# Side-chain substitutions in a minibinder for lumazine synthase

The target was 6,7-dimethyl-8-ribityllumazine synthase, an enzyme of riboflavin biosynthesis.

Target sequence: MRQINLVEGKVVAPEGMKVGIVAARFNEIIVNKLLGGAVDGLVRHGVEEENITAAWVPGAFEIPITAQKMAQSGKYDAIICVGAVIRGDTSHYDLVCNESAKGIAQVELATGIPVLFGVITTENIEQAIARAGSKAGNKGYDCALSAIEMVNLMKQL

Starting minibinder, 94 residues: ESAWADLDDALAQSPLDPARVRRIFGEAAREAEAEGIFDPSVTVDEIEAFADGIFEKYGLLEEPDPVAVLRLKILFMYLFDQIKREGMDYEPPQ

Folding the sequences together gives this model.
């Protein structure tokens, strides 16, 4: 077998890891569950509660500028963005989904800080609830694990 | 009007009895109004505490599928918040 240099991020938070969370208030009940899942995932995997900062913004359009400010501040090792956009809740569903995703990706590439995309985009409220539950379907929880993995990975590169 | 459509859509994939859940939601919404849950100052945590009380009062926590119960609770909270913010109709269409 060939030997390669394999680099992987552990899902155990490094000491002092600091996380910023941007939460879009549109569909606040759902997003509150996504935020709770993210915080739960971070804390269970070793991030201290005092090192987690969450900021509420009106909607998904406001996520990129807020994430950019957090990432540029030098205060955070990773940023997690959570939101819920449900088709039929806005006449601009596709625009909101596409522009928020593009903006979040641009922040990550421009700053070199992992920025996790936890904005769920669904056809109806039942699908959104399924992705905001307490089991393996909570997107916020999954983003927390990914944030820890990415921070650990980036330290090795 | 959309509260009942959202409830019906969620119940189509739920093991819970739709007629029972619809009745409970209608009664819970009237209790919520009487208790001030639809006041704009009410927080998400206060809505959740109210929903927990409803689920206990009507025996919904005794259902055998805890995932279905959790999903229904989140749906109730969502619908209460929509009534609070947008004045969604919560009277049964009958």

The site on the target had two main parts. One helical stretch carried I29 and I30 among the polar E28, N32 and K33. Another carried I125, E126, I129 and A130, and led into a loop containing G133, S134 and K135. The binder met both parts with helix 4, supported by helix 3 at the first and helix 1 at the second.

Structures and effects alike were obtained by computation rather than experiment. Each step was made from, and compared with, the best design so far.

## Step 1: E48->Q/I74->W

For E48->Q/I74->W, the predicted outcome was a large loss of affinity. In the binder, E48 on helix 3 had formed a salt bridge with target K33, while I74 on helix 4 lay against target K33 and I129. The variant could not be placed reliably and was discarded. The lost charge, the bulky tryptophan or both may have been responsible.

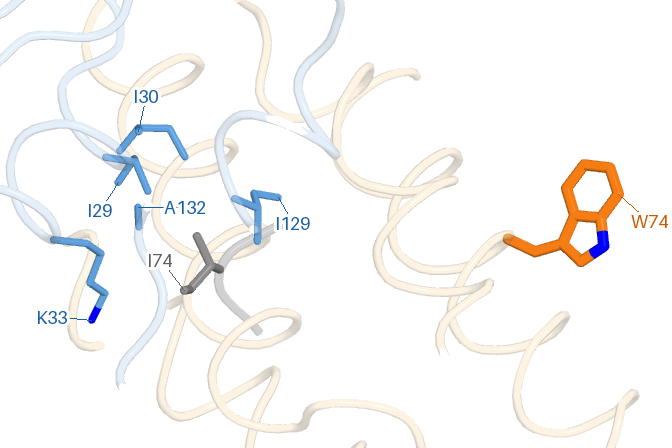
I74->W, laid onto the earlier pose near target I29, K33 and I129, with the old side chain gray, the new one orange and target residues blue. Here and below, any dashes link polar atoms that lie close in one sampled model; the discussion ignores those that don't recur across predictions.

## Step 2: M77->Y/D81->L

In the model, M77->Y/D81->L appeared to impair binding severely. Both original residues, a turn apart on helix 4, had rested against target I29. No dependable pose emerged, so poor accommodation of the new side chains around that isoleucine was only a possible explanation. Neither was kept.

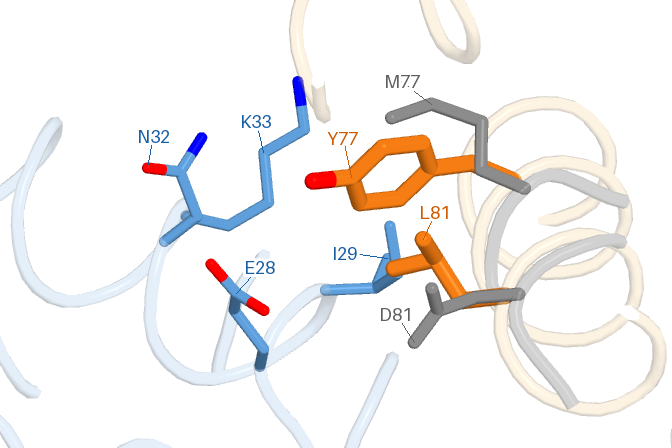
M77->Y/D81->L, laid onto the earlier pose near target E28, I29, N32 and K33.

## Step 3: V67->E/K73->E

Our calculations indicated that V67->E/K73->E strongly disfavored complex formation. On binder helix 4, V67 had made no persistent contact, and K73 had sat near the like charge of target K33. Charge reversal can relieve such repulsion, but this variant had no well-defined pose to explain its result. Perhaps an already acidic binder tolerated further negative charge poorly. The starting design stood.

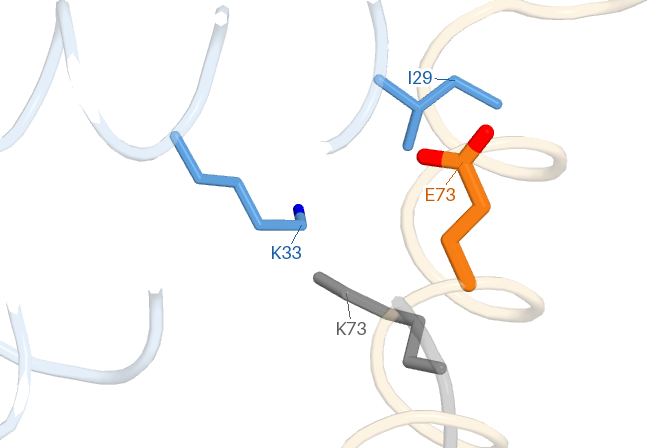
K73->E, with target I29 and K33.

## Step 4: A10->Y/M77->Y

A10->Y/M77->Y was computed to be affinity-reducing. Binder A10, on helix 1, had touched target E126, and binder M77 had touched target I29. The variant's placement was uncertain, and it was dropped. Both variants containing Y77 had now fared badly, suggesting that a rigid ring fitted less well than flexible methionine, although neither isolated that substitution.

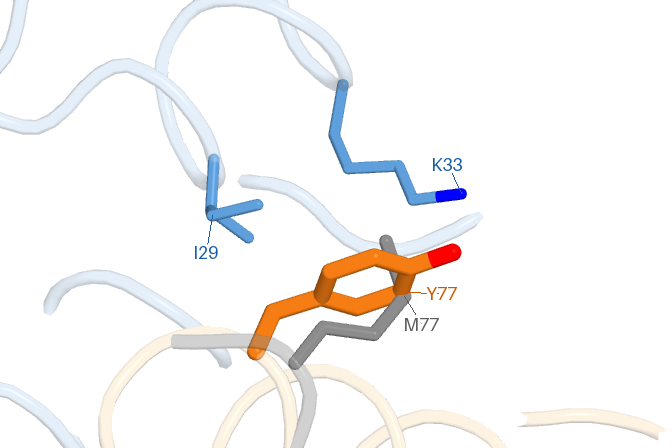
M77->Y, laid onto the earlier pose near target I29 and K33.

## Step 5: D6->I/D9->R

The prediction for D6->I/D9->R was a large gain of affinity. Neither aspartate on binder helix 1 had engaged the target steadily. The new R9 lay against target E126 and formed a salt bridge with it, while binder I6 only grazed target I125 and E126.

The ion pair was a plausible source of the gain, as was the removal of two negative charges near a glutamate, but the substitutions were not tested separately. Both were carried forward.

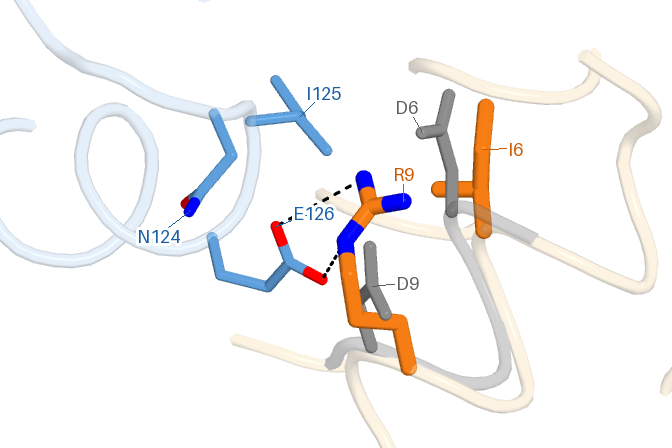
D6->I/D9->R, with target N124, I125 and E126.

## Step 6: R9->H

R9->H appeared to have little effect on modelled binding. Histidine stayed against target E126 and replaced the salt bridge with a hydrogen bond, while binder L75 picked up contact with target I125. A polar partner for the glutamate therefore seemed sufficient, even without a full positive charge. The best design so far retained R9.

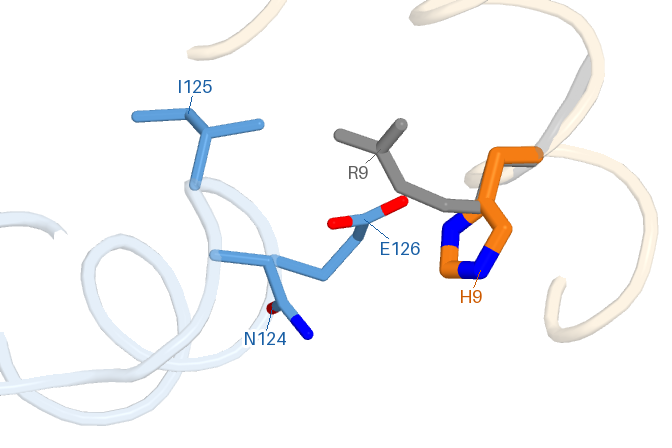
R9->H, with target N124, I125 and E126.

## Step 7: Y78->L

Our calculations indicated that Y78->L strongly disfavored association. On helix 4, tyrosine had contacted target I125, whereas leucine reached target I29, I30, I125 and I129. Elsewhere, however, binder R9 lost its packing against target E126, and binder R85 lost its salt bridge to target E28.

The smaller side chain may have let the binder settle differently, gaining hydrophobic neighbors at the expense of both flanks. Tyrosine was retained.

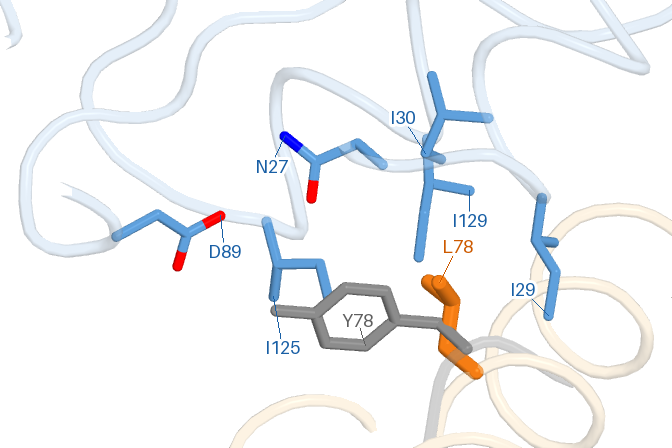
Y78->L, with target residues including I29, I30, I125 and I129.

## Step 8: R9->H/V44->A

R9->H/V44->A was predicted to be roughly affinity-neutral. Histidine again formed a hydrogen bond to target E126. On helix 3, valine had touched target E28, I29 and N32, whereas alanine reached only E28. Since R9->H alone had changed little, valine's additional contacts seemed largely dispensable. Neither substitution was adopted.

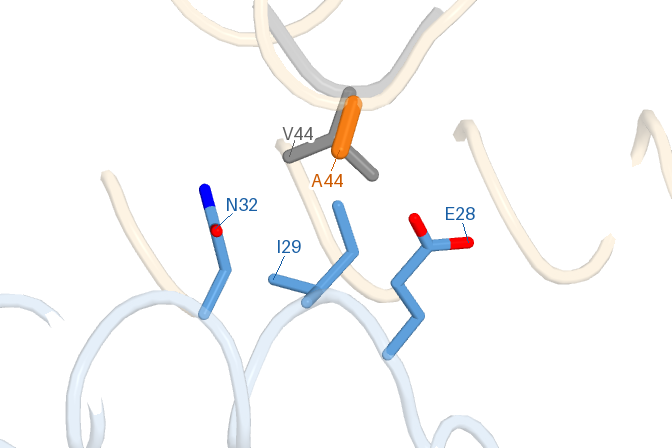
V44->A, with target E28, I29 and N32.

## Step 9: V44->M

For V44->M, a large loss of affinity was predicted. Methionine kept contact with target I29 but not E28 or N32, and the salt bridge from binder R85 to target E28 disappeared. Taken with the tolerance of alanine, this suggested limited room at position 44, where a long side chain could disturb neighboring interactions. Valine stayed.

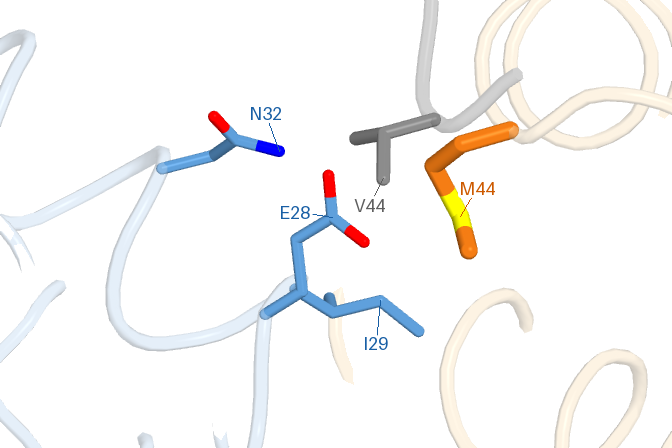
V44->M, with target E28, I29 and N32.

## Step 10: R9->Q/A10->R

R9->Q/A10->R appeared to weaken computed binding greatly. Binder Q9 made no lasting contact, while R10 took over the packing and salt bridge with target E126, which alanine had only brushed. Preserving the ion pair was thus not enough. Its geometry may have mattered, or arginine may have been too large for position 10. The pair was set aside.

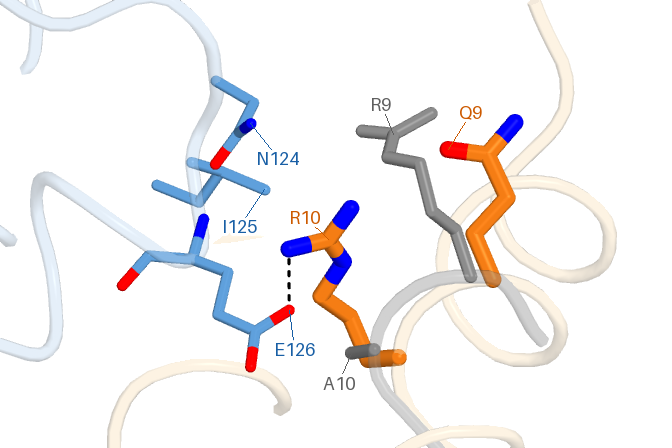
R9->Q/A10->R, with target N124, I125 and E126.

## Step 11: L70->D

Our calculations indicated that L70->D favored complex formation. Leucine, on helix 4, had rested against G133 and S134 in the target loop. Aspartate lay against target S134 and K135, forming hydrogen bonds to the backbone of both and a further one to S134.

Loops often expose backbone NH groups, which a carboxylate can satisfy and a hydrocarbon cannot. This probably accounted for the improvement, and D70 joined the best design so far.

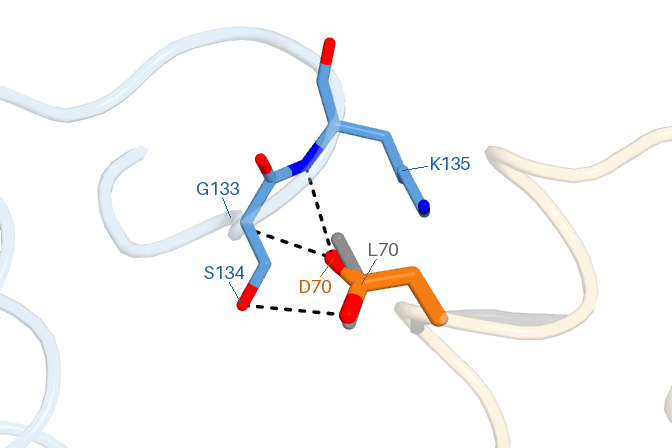
L70->D, with target G133, S134 and K135.

## Step 12: I6->T/Y78->L

I6->T/Y78->L was modelled as strongly affinity-reducing. Threonine, like isoleucine, only skimmed target I125 and E126. Binder L78 again extended its contacts beyond target I125 to I29, I30 and I129, and again the binder lost its R9 packing and R85 salt bridge. The resemblance to step 7 pointed to Y78->L as the likely main cause, and the variant was rejected.

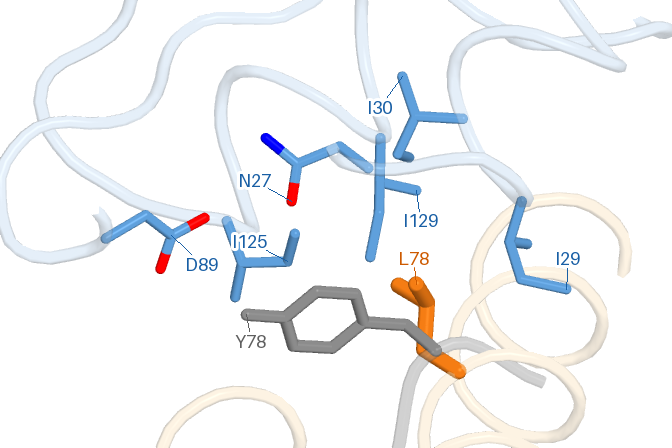
Y78->L, with target N27, I29, I30, D89, I125 and I129.

## Step 13: P18->Q

The predicted outcome of P18->Q was essentially no change in affinity. Position 18 lay on binder helix 2, where neither residue engaged the target consistently. Replacing proline can alter backbone flexibility, but any such effect seemed not to reach the interface. Proline was kept.

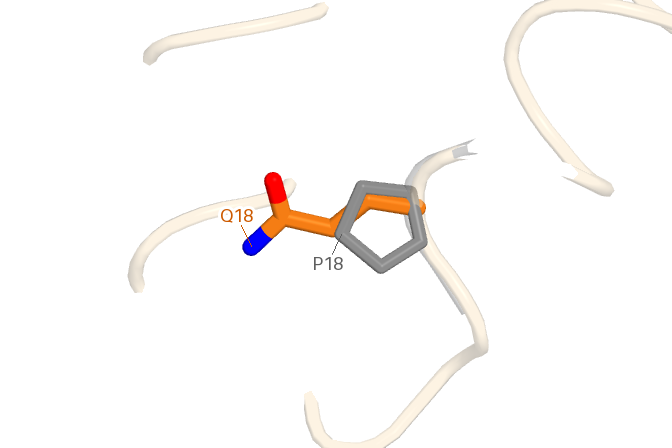
P18->Q, with no target residue close enough to be drawn.

## Step 14: L75->F/R85->Q

L75->F/R85->Q appeared to impair predicted binding. On helix 4, leucine had contacted target I129, and phenylalanine added target I125 and E126. Glutamine, farther along the helix, gave up arginine's salt bridge to target E28 and found no steady partner. Either the lost ion pair or the larger ring could have been costly, and neither substitution was carried forward.

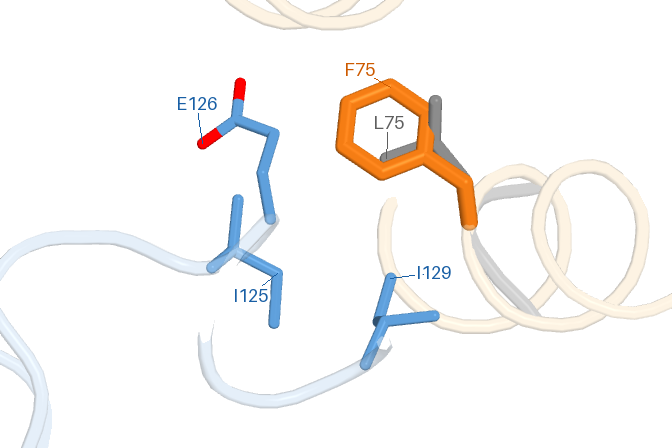
L75->F, with target I125, E126 and I129.

## Step 15: R71->I/L75->F

By our calculations, R71->I/L75->F disfavored complex formation. Binder R71, on helix 4, had lain against target I129 and A130, whereas the shorter isoleucine scarcely reached I129. Binder F75 kept target I129 and added E126.

Arginine's long aliphatic stem can provide packing that a more hydrophobic residue misses. However, F75 was common to this variant and the last, so it too may have contributed. The best design so far was unchanged.

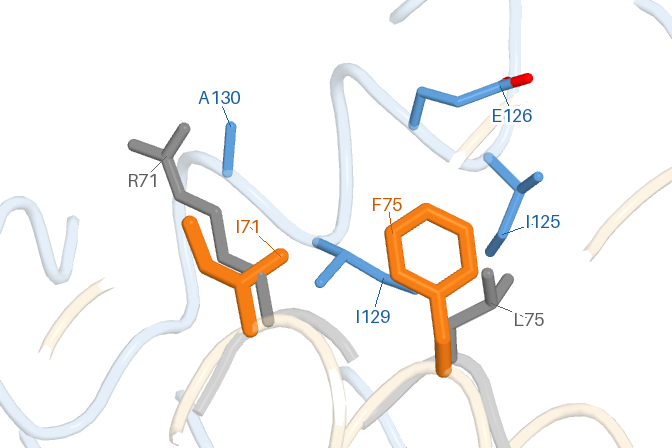
R71->I/L75->F, with target I125, E126, I129 and A130.

## Step 16: A10->E/L75->Y

A10->E/L75->Y was computed to be strongly affinity-reducing. Glutamate lost alanine's contact with target E126, while tyrosine preserved leucine's contact with target I129. Elsewhere, binder I6 and V67 gained packing against target I125 and K135, respectively, and binder R9 and R71 lost theirs against target E126 and A130.

The pattern suggested a shifted interface, perhaps from repulsion between the glutamates or from the bulk of tyrosine. The variant was discarded.

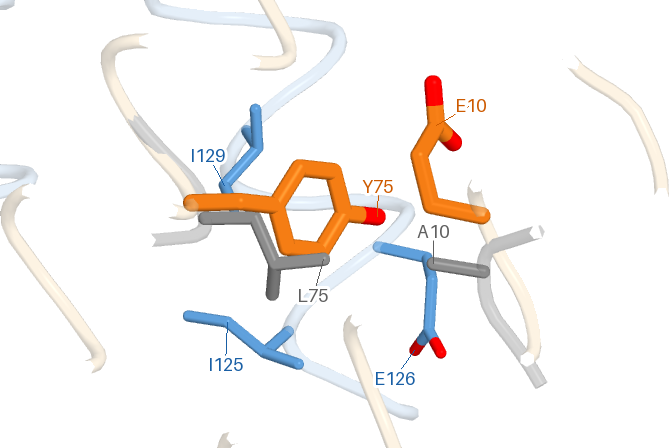
A10->E/L75->Y, with target I125, E126 and I129.

## Step 17: D81->V

For D81->V, the prediction was a loss of affinity. Both aspartate and valine at this helix 4 position lay against target I29, so the contacts did not explain the difference. A hydrophobic neighbor was not sufficient reason for a hydrophobic replacement, and aspartate was retained.

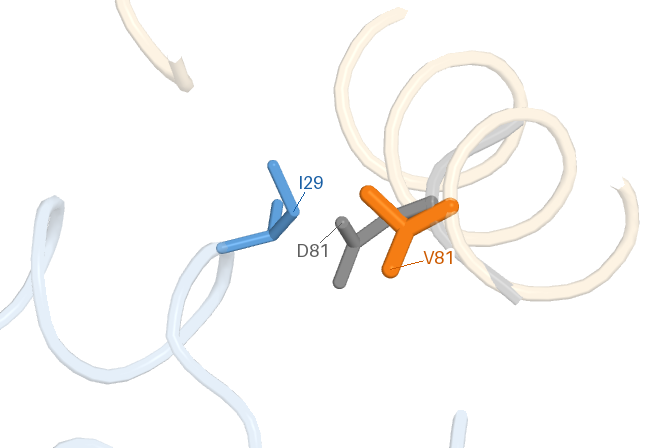
D81->V, with target I29.

## The resulting design

The best design overall came from step 11. It carried D6->I/D9->R/L70->D and was predicted to bind far better than the start, with a confidently modelled interface.

Final sequence: ESAWAILDRALAQSPLDPARVRRIFGEAAREAEAEGIFDPSVTVDEIEAFADGIFEKYGLLEEPDPVAVDRLKILFMYLFDQIKREGMDYEPPQ

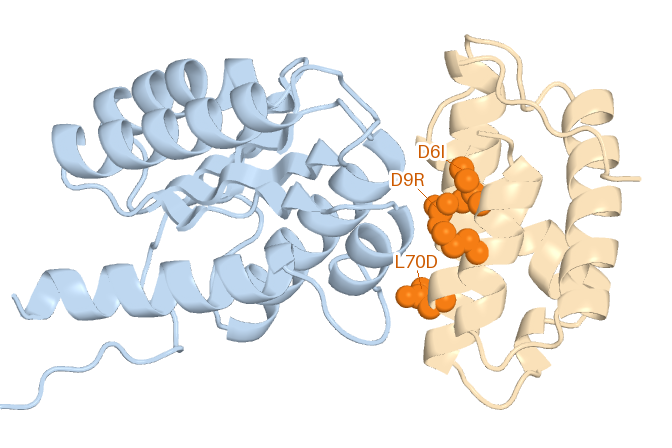
The whole final complex, with the target pale blue, the binder pale orange and the side chains of D6->I/D9->R/L70->D as orange spheres.

## What the target wants from a binder

The predictions favored a helix laid across the target's isoleucines, with polar partners around them. Binder R71, I74 and L75 covered target I129, binder Y78 met target I125, and binder M77 and D81 met target I29. Single substitutions supported tyrosine over leucine at position 78 and aspartate over valine at 81. Evidence for the other positions came only from paired substitutions.

Around this center, the calculations favored a short hydrogen-bond acceptor, aspartate, at binder position 70 for the target's S134 and K135. Target E126 was best served by arginine or histidine at binder position 9, in designs with isoleucine at 6 and a small alanine at 10. Binder E48 and R85 supplied opposite charges for target K33 and E28, and every variant that lost the R85 bridge fared worse, although that loss was never isolated. Binder position 44 suited a compact valine or alanine.

The predictions argued against methionine at binder position 44 and, less directly, against large or charged residues at 10 and aromatic replacements at 74, 75 and 77. Touching more target residues was not reliably an advantage. The favored designs added well-placed polar interactions at the edges while preserving the central packing and existing salt bridges.